A histidine on a strand of the target, a bacterial MoaD/ThiS family protein, sits between the hydrophobic and polar parts of the site studied here. A 90-residue minibinder covers this site with two helices and a loop. All structures and outcomes below are computed predictions, and none has been tested experimentally.

Target sequence: MAHVSLIGNLRQYTGGITELDVEAATVRQLFTRLSDKFPELGPHLEKGSAVAIDGQIYQDALFQPIGPDSDVHILPQIAGG

Starting binder, the first lead: MLSVAERARRGLAALRRFIAQFARITGTELMRIEAAGLDGDGRSRIEVKLDRESAPALRKEVENVARRVDPSATAELDPETNIARVYFVD

Predicted structure:
Amino acid sequence: MAHVSLIGNLRQYTGGITELDVEAATVRQLFTRLSDKFPELGPHLEKGSAVAIDGQIYQDALFQPIGPDSDVHILPQIAGG
Amino acid sequence: MLSVAERARRGLAALRRFIAQFARITGTELMRIEAAGLDGDGRSRIEVKLDRESAPALRKEVENVARRVDPSATAELDPETNIARVYFVD
Repeated sequence: MAHVSLIGNLRQYTGGITELDVEAATVRQLFTRLSDKFPELGPHLEKGSAVAIDGQIYQDALFQPIGPDSDVHILPQIAGG
Repeated sequence: MLSVAERARRGLAALRRFIAQFARITGTELMRIEAAGLDGDGRSRIEVKLDRESAPALRKEVENVARRVDPSATAELDPETNIARVYFVD
């Protein structure tokens, strides 16, 4: 399971949840499952998403693999970026 | 095998790059390096001030960045100050 942390003000789209475990093999699968669980979060993931996986930042990398115990931090992006 | 000092220097550089990239993406300064050097025990450490509301998650982030340079690196969060202290060991 990926250990997911929502950074900054993303918690406003999950009712205050900031950390959860999600089974996902890729960033695309992760975003799909997060959007299904938190419909208000989905549009913010679709805007051109950035994630940190185990200390490395990836942008627009939906194919990027996620390890079975990876730490994934979802970064809130600024508007117009 | 790299010395503790060299691993700390590489860790500092990695943290500086990561924090700058993180700030560019998020549009805000959620992490700031405040000190680097030796503590009273003679260990090399880096101190990173973390955003109050995100500090637990950011402690893990800082630790993960340091561990890309040195897998033995640890980060400890001081919950009163929200400073993460990153240690490199012999």

## Trial 1: Glu61 to Gln

Changing Glu61 to Gln in the binder's second helix is predicted to be strongly deleterious. Glu61 lies against that histidine, target His73, and hydrogen bonds to it. Gln keeps the shape without the charge, yet the variant has no reliable placement on the target.

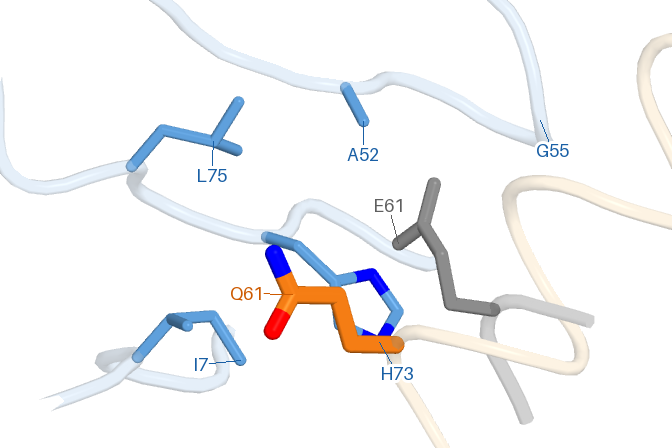
Glu61 to Gln overlaid on the lead's pose, with the old side chain gray, the new one orange, and target Ile7, Ala52, His73 and Leu75 blue. Only one of the repeated predictions is pictured each time, with dashes for its possible hydrogen bonds; the description keeps to bonds found in a majority of the models.

## Trial 2: Glu61 to Arg

Glu61 to Arg is also predicted to be highly deleterious. No dependable complex forms, perhaps because a long, positive side chain fits poorly where Glu meets target His73.

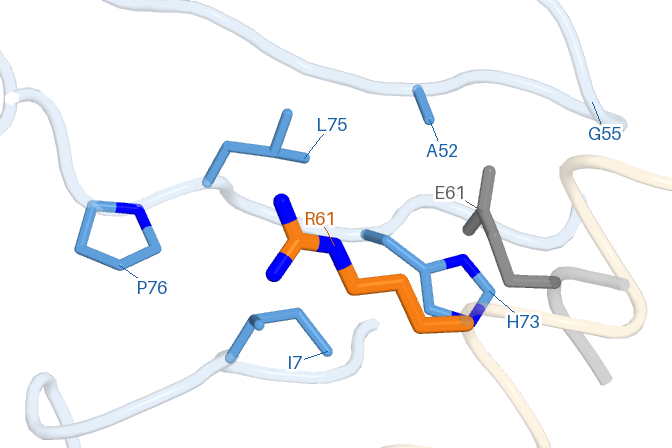
Glu61 to Arg overlaid on the lead's pose, near target His73, Leu75 and Pro76.

## Trial 3: Asn64 to Glu

A large deleterious effect is predicted for Asn64 to Glu, one turn further along. Asn64 touches target Asp54 and Asp71 and hydrogen bonds to the latter. An added negative charge plausibly repels both, and the binder's position becomes uncertain.

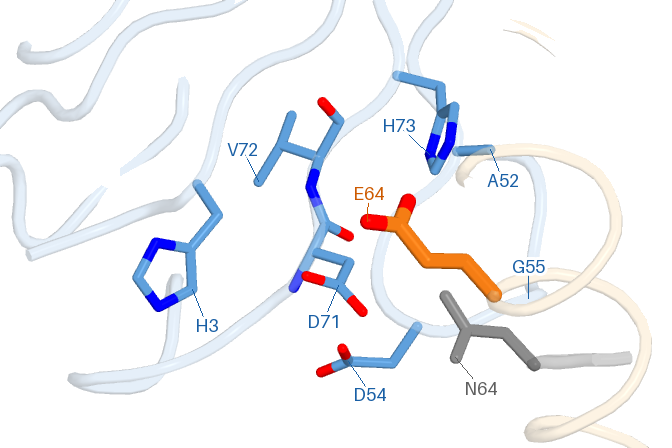
Asn64 to Glu overlaid on the lead's pose, near target Asp54, Asp71 and His73.

## Trial 4: Lys60 to Arg

Lys60 to Arg, in the second helix, is predicted to be beneficial and is carried forward. Lys rests against target His73 and forms a salt bridge with Asp71. Arg gives up the His73 contact but keeps the bridge, adds another to target Glu19, and hydrogen bonds to His3 and Ser5. Its broad guanidinium group seems suited to spanning this polar patch. Binder Arg68 also gains a hydrogen bond to the backbone of target Asp54.

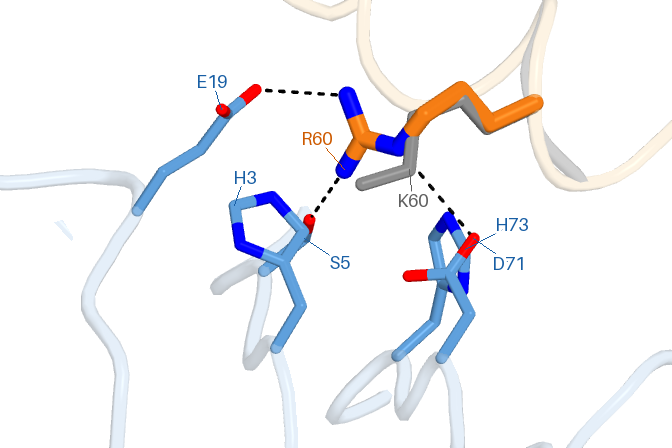
Lys60 to Arg with target His3, Ser5, Glu19, Asp71 and His73.

## Trial 5: Thr26 to Tyr

In the first helix, Thr26 to Tyr is predicted to be severely deleterious. Thr sits against target Leu75 in the current lead. The variant does not dock convincingly, suggesting that this spot cannot accommodate a large ring.

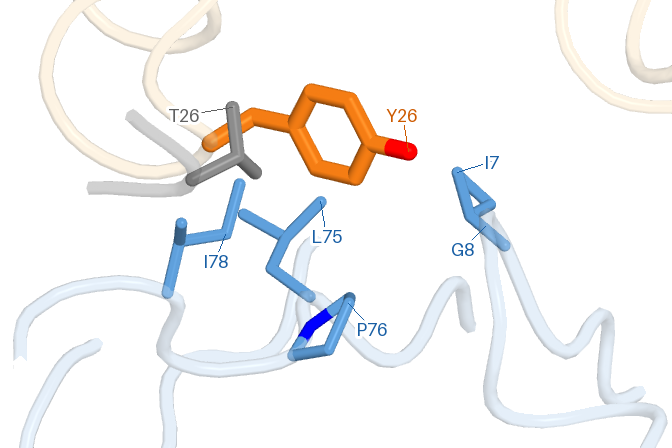
Thr26 to Tyr beside target Ile7, Leu75, Pro76 and Ile78.

## Trial 6: Ile25 to Met

The prediction for Ile25 to Met is strongly deleterious. This first-helix residue nestles among target Ala50, Ile57, Gln59 and Leu75, while its backbone hydrogen bonds to that of Ile78. Met is hydrophobic but longer and more flexible, which may explain why no clear binding mode remains.

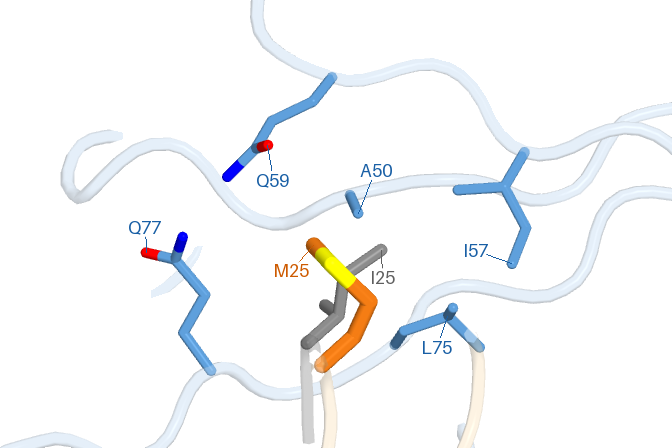
Ile25 to Met among target Ala50, Ile57, Gln59 and Leu75.

## Trial 7: Val65 to Phe

Val65 to Phe, in the second helix, is predicted to be deleterious. Val fits against target Gly55, whereas Phe only grazes it. Binder Phe18 also loses contact with target Ala52 and Gly55, and binder Thr26 with target Leu75. Glycine allows a close approach, and the bulkier ring probably disturbs how both helices sit.

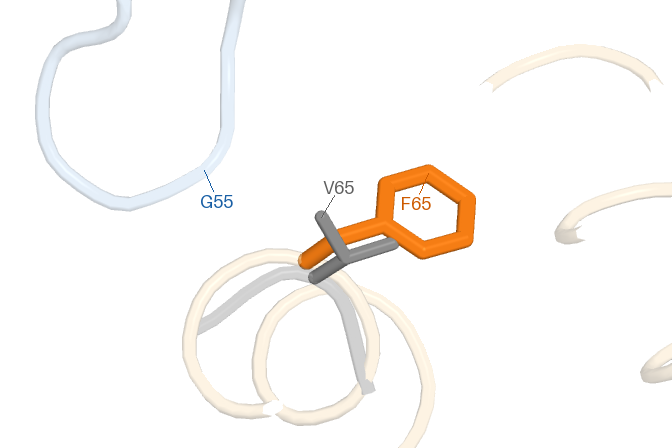
Val65 to Phe beside target Gly55.

## Trial 8: Asn64 to Ser

Shortening Asn64 to Ser is predicted to be highly deleterious. Asn contacts target Asp54 and hydrogen bonds to Asp71, but the variant finds no settled position. Although polar, Ser may be too short to do the same job.

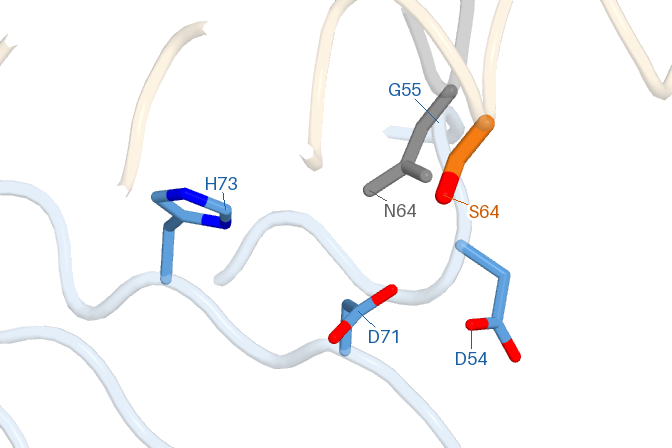
Asn64 to Ser with target Asp54, Gly55, Asp71 and His73.

## Trial 9: Arg45 to Tyr

On the binder's second strand, Arg45 to Tyr is predicted to be strongly deleterious. Arg45 has no persistent contact with the target, so the contacts do not explain why the complex becomes uncertain.

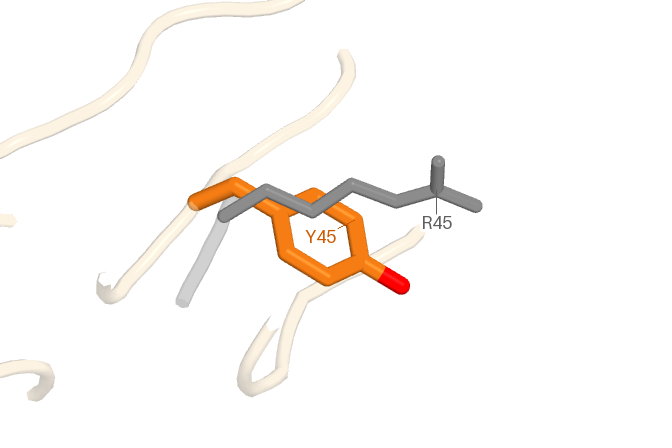
Arg45 to Tyr overlaid on the lead's pose, with no target residue close enough to draw.

## Trial 10: Ile25 to Leu

Ile25 to Leu has a large deleterious effect in the prediction. Leu matches Ile in size and hydrophobicity, yet the fit against target Ile57 and Leu75 is no longer reliably modelled. The location of the side chain's branch appears to matter.

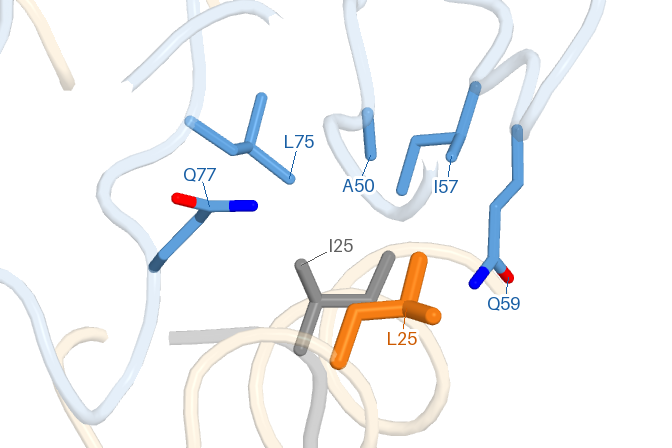
Ile25 to Leu among target Ala50, Ile57, Gln59 and Leu75.

## Trial 11: Arg60 to Asn

The substitution Arg60 to Asn is predicted to be severely deleterious. Being short and neutral, Asn cannot replace the salt bridges to target Glu19 and Asp71, a likely reason that the binder lacks a credible placement.

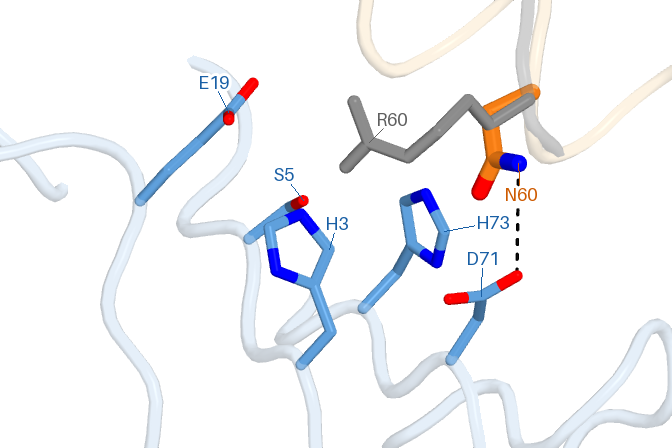
Arg60 to Asn with target His3, Ser5, Glu19 and Asp71.

## Trial 12: Ile25 to Gln

Ile25 to Gln is predicted to be highly deleterious. It offers a polar amide to target Ala50, Ile57 and Leu75, and no well-defined complex results. Together with Met and Leu, this suggests a need for the compact, beta-branched shape of Ile.

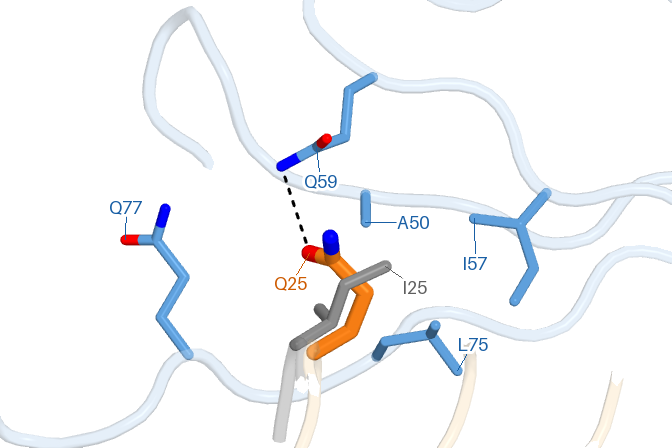
Ile25 to Gln among target Ala50, Ile57, Gln59 and Leu75.

## Trial 13: Ala57 to Arg

A deleterious effect is predicted for Ala57 to Arg, in the second helix. The backbone hydrogen bond to target His73 survives, and Arg adds contacts with target Ser5 and Thr18, hydrogen bonding to the latter. However, binder Arg60 loses its hydrogen bond to Ser5, so the neighbouring arginines may compete for the same surface.

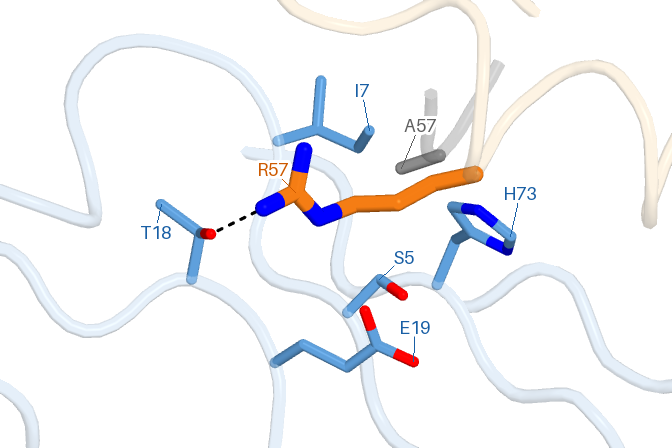
Ala57 to Arg with target Ser5, Thr18, Glu19 and His73.

## Trial 14: Asn64 to Arg

Asn64 to Arg is predicted to be strongly deleterious. A positive charge might seem to suit target Asp54 and Asp71, but the binder cannot be placed with confidence. Since Glu and Ser also fare badly, the length and hydrogen-bonding geometry of Asn probably matter more than charge matching.

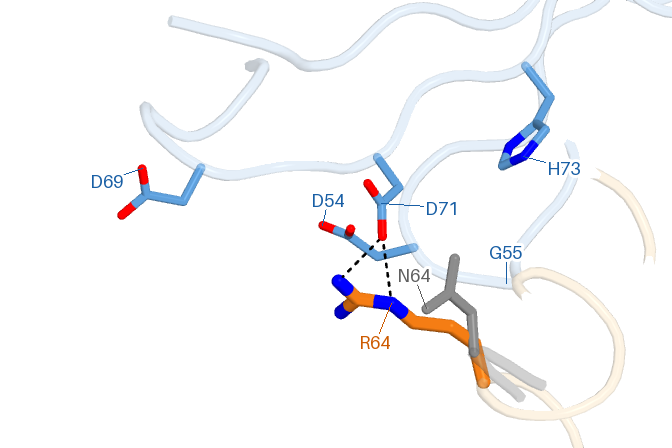
Asn64 to Arg near target Asp54, Asp69, Asp71 and His73.

## Trial 15: Arg68 to Glu

Switching Arg68 to Glu, late in the second helix, is predicted to be severely deleterious. Arg lies along target Gly55 and Gln56 and hydrogen bonds to the backbone of Asp54. Glu cannot donate such a bond and brings negative charge toward an acidic residue, either of which could account for the unresolved docking.

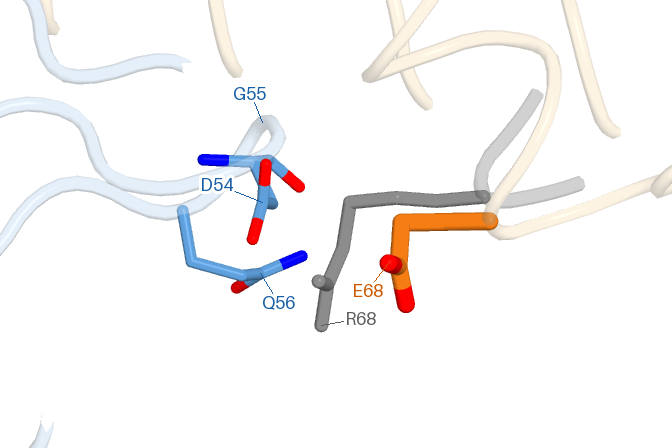
Arg68 to Glu beside target Asp54, Gly55 and Gln56.

## Trial 16: Thr26 to Asp

For Thr26 to Asp, the predicted effect is highly deleterious. The contact with target Leu75 gives way to a poorly defined complex. A carboxylate is probably costly to bury here, so with the Tyr result the position seems to prefer something small and uncharged.

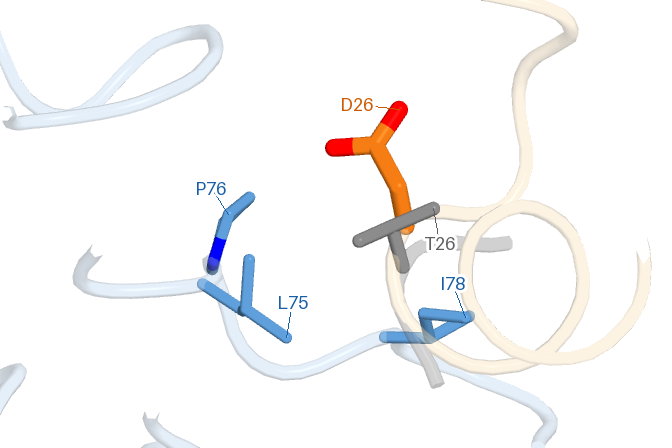
Thr26 to Asp beside target Leu75, Pro76 and Ile78.

## Trial 17: Ser54 to Asp

Ser54 to Asp, in the loop before the binder's second helix, is predicted to be strongly beneficial and joins Arg60 in the current lead. Ser hydrogen bonds to the backbone of target Gly8. Asp keeps that bond and adds a salt bridge to target Arg11, so the gain likely comes from pairing charges while preserving the existing fit.

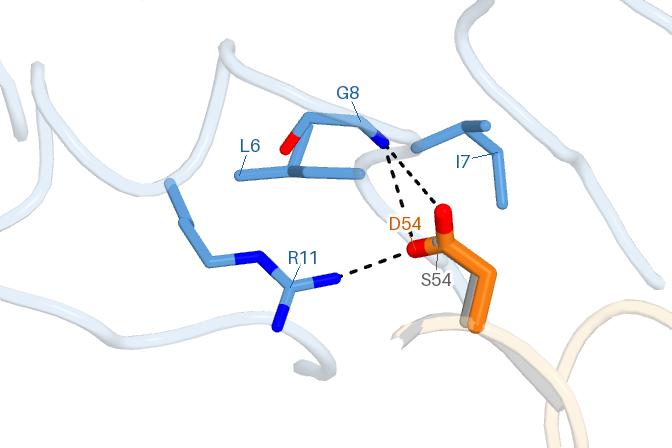
Ser54 to Asp with target Leu6, Ile7, Gly8 and Arg11.

## Trial 18: Glu61 to Asp

Trimming Glu61 to Asp is predicted to be strongly deleterious. The charge is unchanged, but the shorter side chain may fail to lie against target His73 as Glu does, and no trustworthy arrangement emerges.

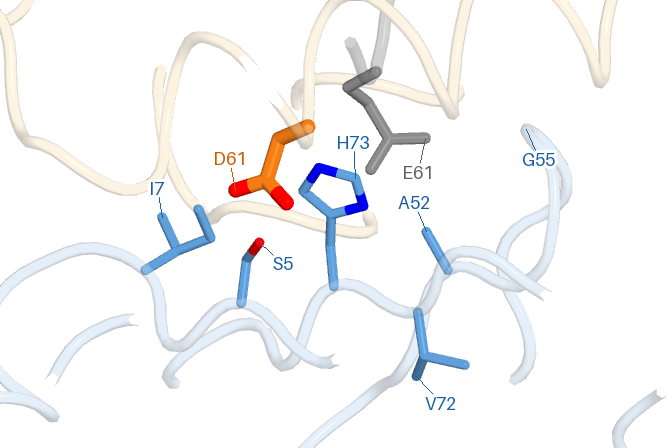
Glu61 to Asp overlaid on the lead's pose, near target Ile7, Ala52 and His73.

## Trial 19: Glu61 to Leu

Glu61 to Leu is predicted to be beneficial and is kept. Leu stays against target His73 without the hydrogen bond. The design improves even though binder Phe18 loses contact with target Ala52, binder Phe22 with target Ile57, and binder Arg68 its bond to the backbone of target Asp54. Leu may cover the histidine without the cost of burying a polar group. The contacts do not explain why Glu is tolerated while Gln, tried on an earlier lead, is not.

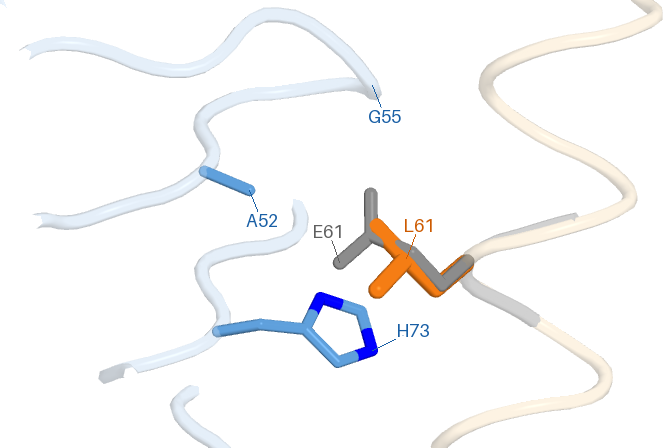
Glu61 to Leu with target Ala52, Gly55 and His73.

## The best design

The best design combines Lys60 to Arg, Ser54 to Asp and Glu61 to Leu. It is predicted to be far better than the start, with a confidently modelled interface.

Final sequence: MLSVAERARRGLAALRRFIAQFARITGTELMRIEAAGLDGDGRSRIEVKLDREDAPALRRLVENVARRVDPSATAELDPETNIARVYFVD

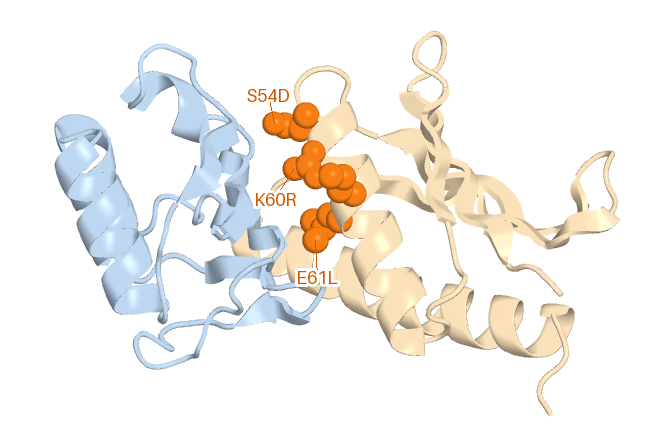
The final complex, with the target pale blue, the binder pale orange, and the substituted Asp54, Arg60 and Leu61 side chains as orange spheres.

## What the target wants from a binder

On the binder's first helix, the predictions favor closely fitted, mostly hydrophobic packing. Phe18 and Gln21 cover target Ile57, Phe22 meets target Leu75, and Ile25 contacts both while its backbone bonds to target Ile78. Position 25 favors Ile over even Leu or Met, and position 26, beside target Pro76, favors small, neutral Thr over a ring or an acid.

In the binder's loop, the predictions favor Asp at position 54, which joins Glu53 in pairing with target Arg11. The second helix does best with Arg60 reaching target Glu19 and Asp71, Leu61 against target His73, Asn64 hydrogen bonding to target Asp71, and Arg68 along target Gly55 and Gln56.

The predictions argue against extra bulk at binder positions 57 and 65, acids at 64 and 68, Ser or Arg at 64, a short neutral residue at 60, and Gln, Arg or Asp at 61. They also favor Arg over Tyr at position 45, although it lies outside the modelled interface.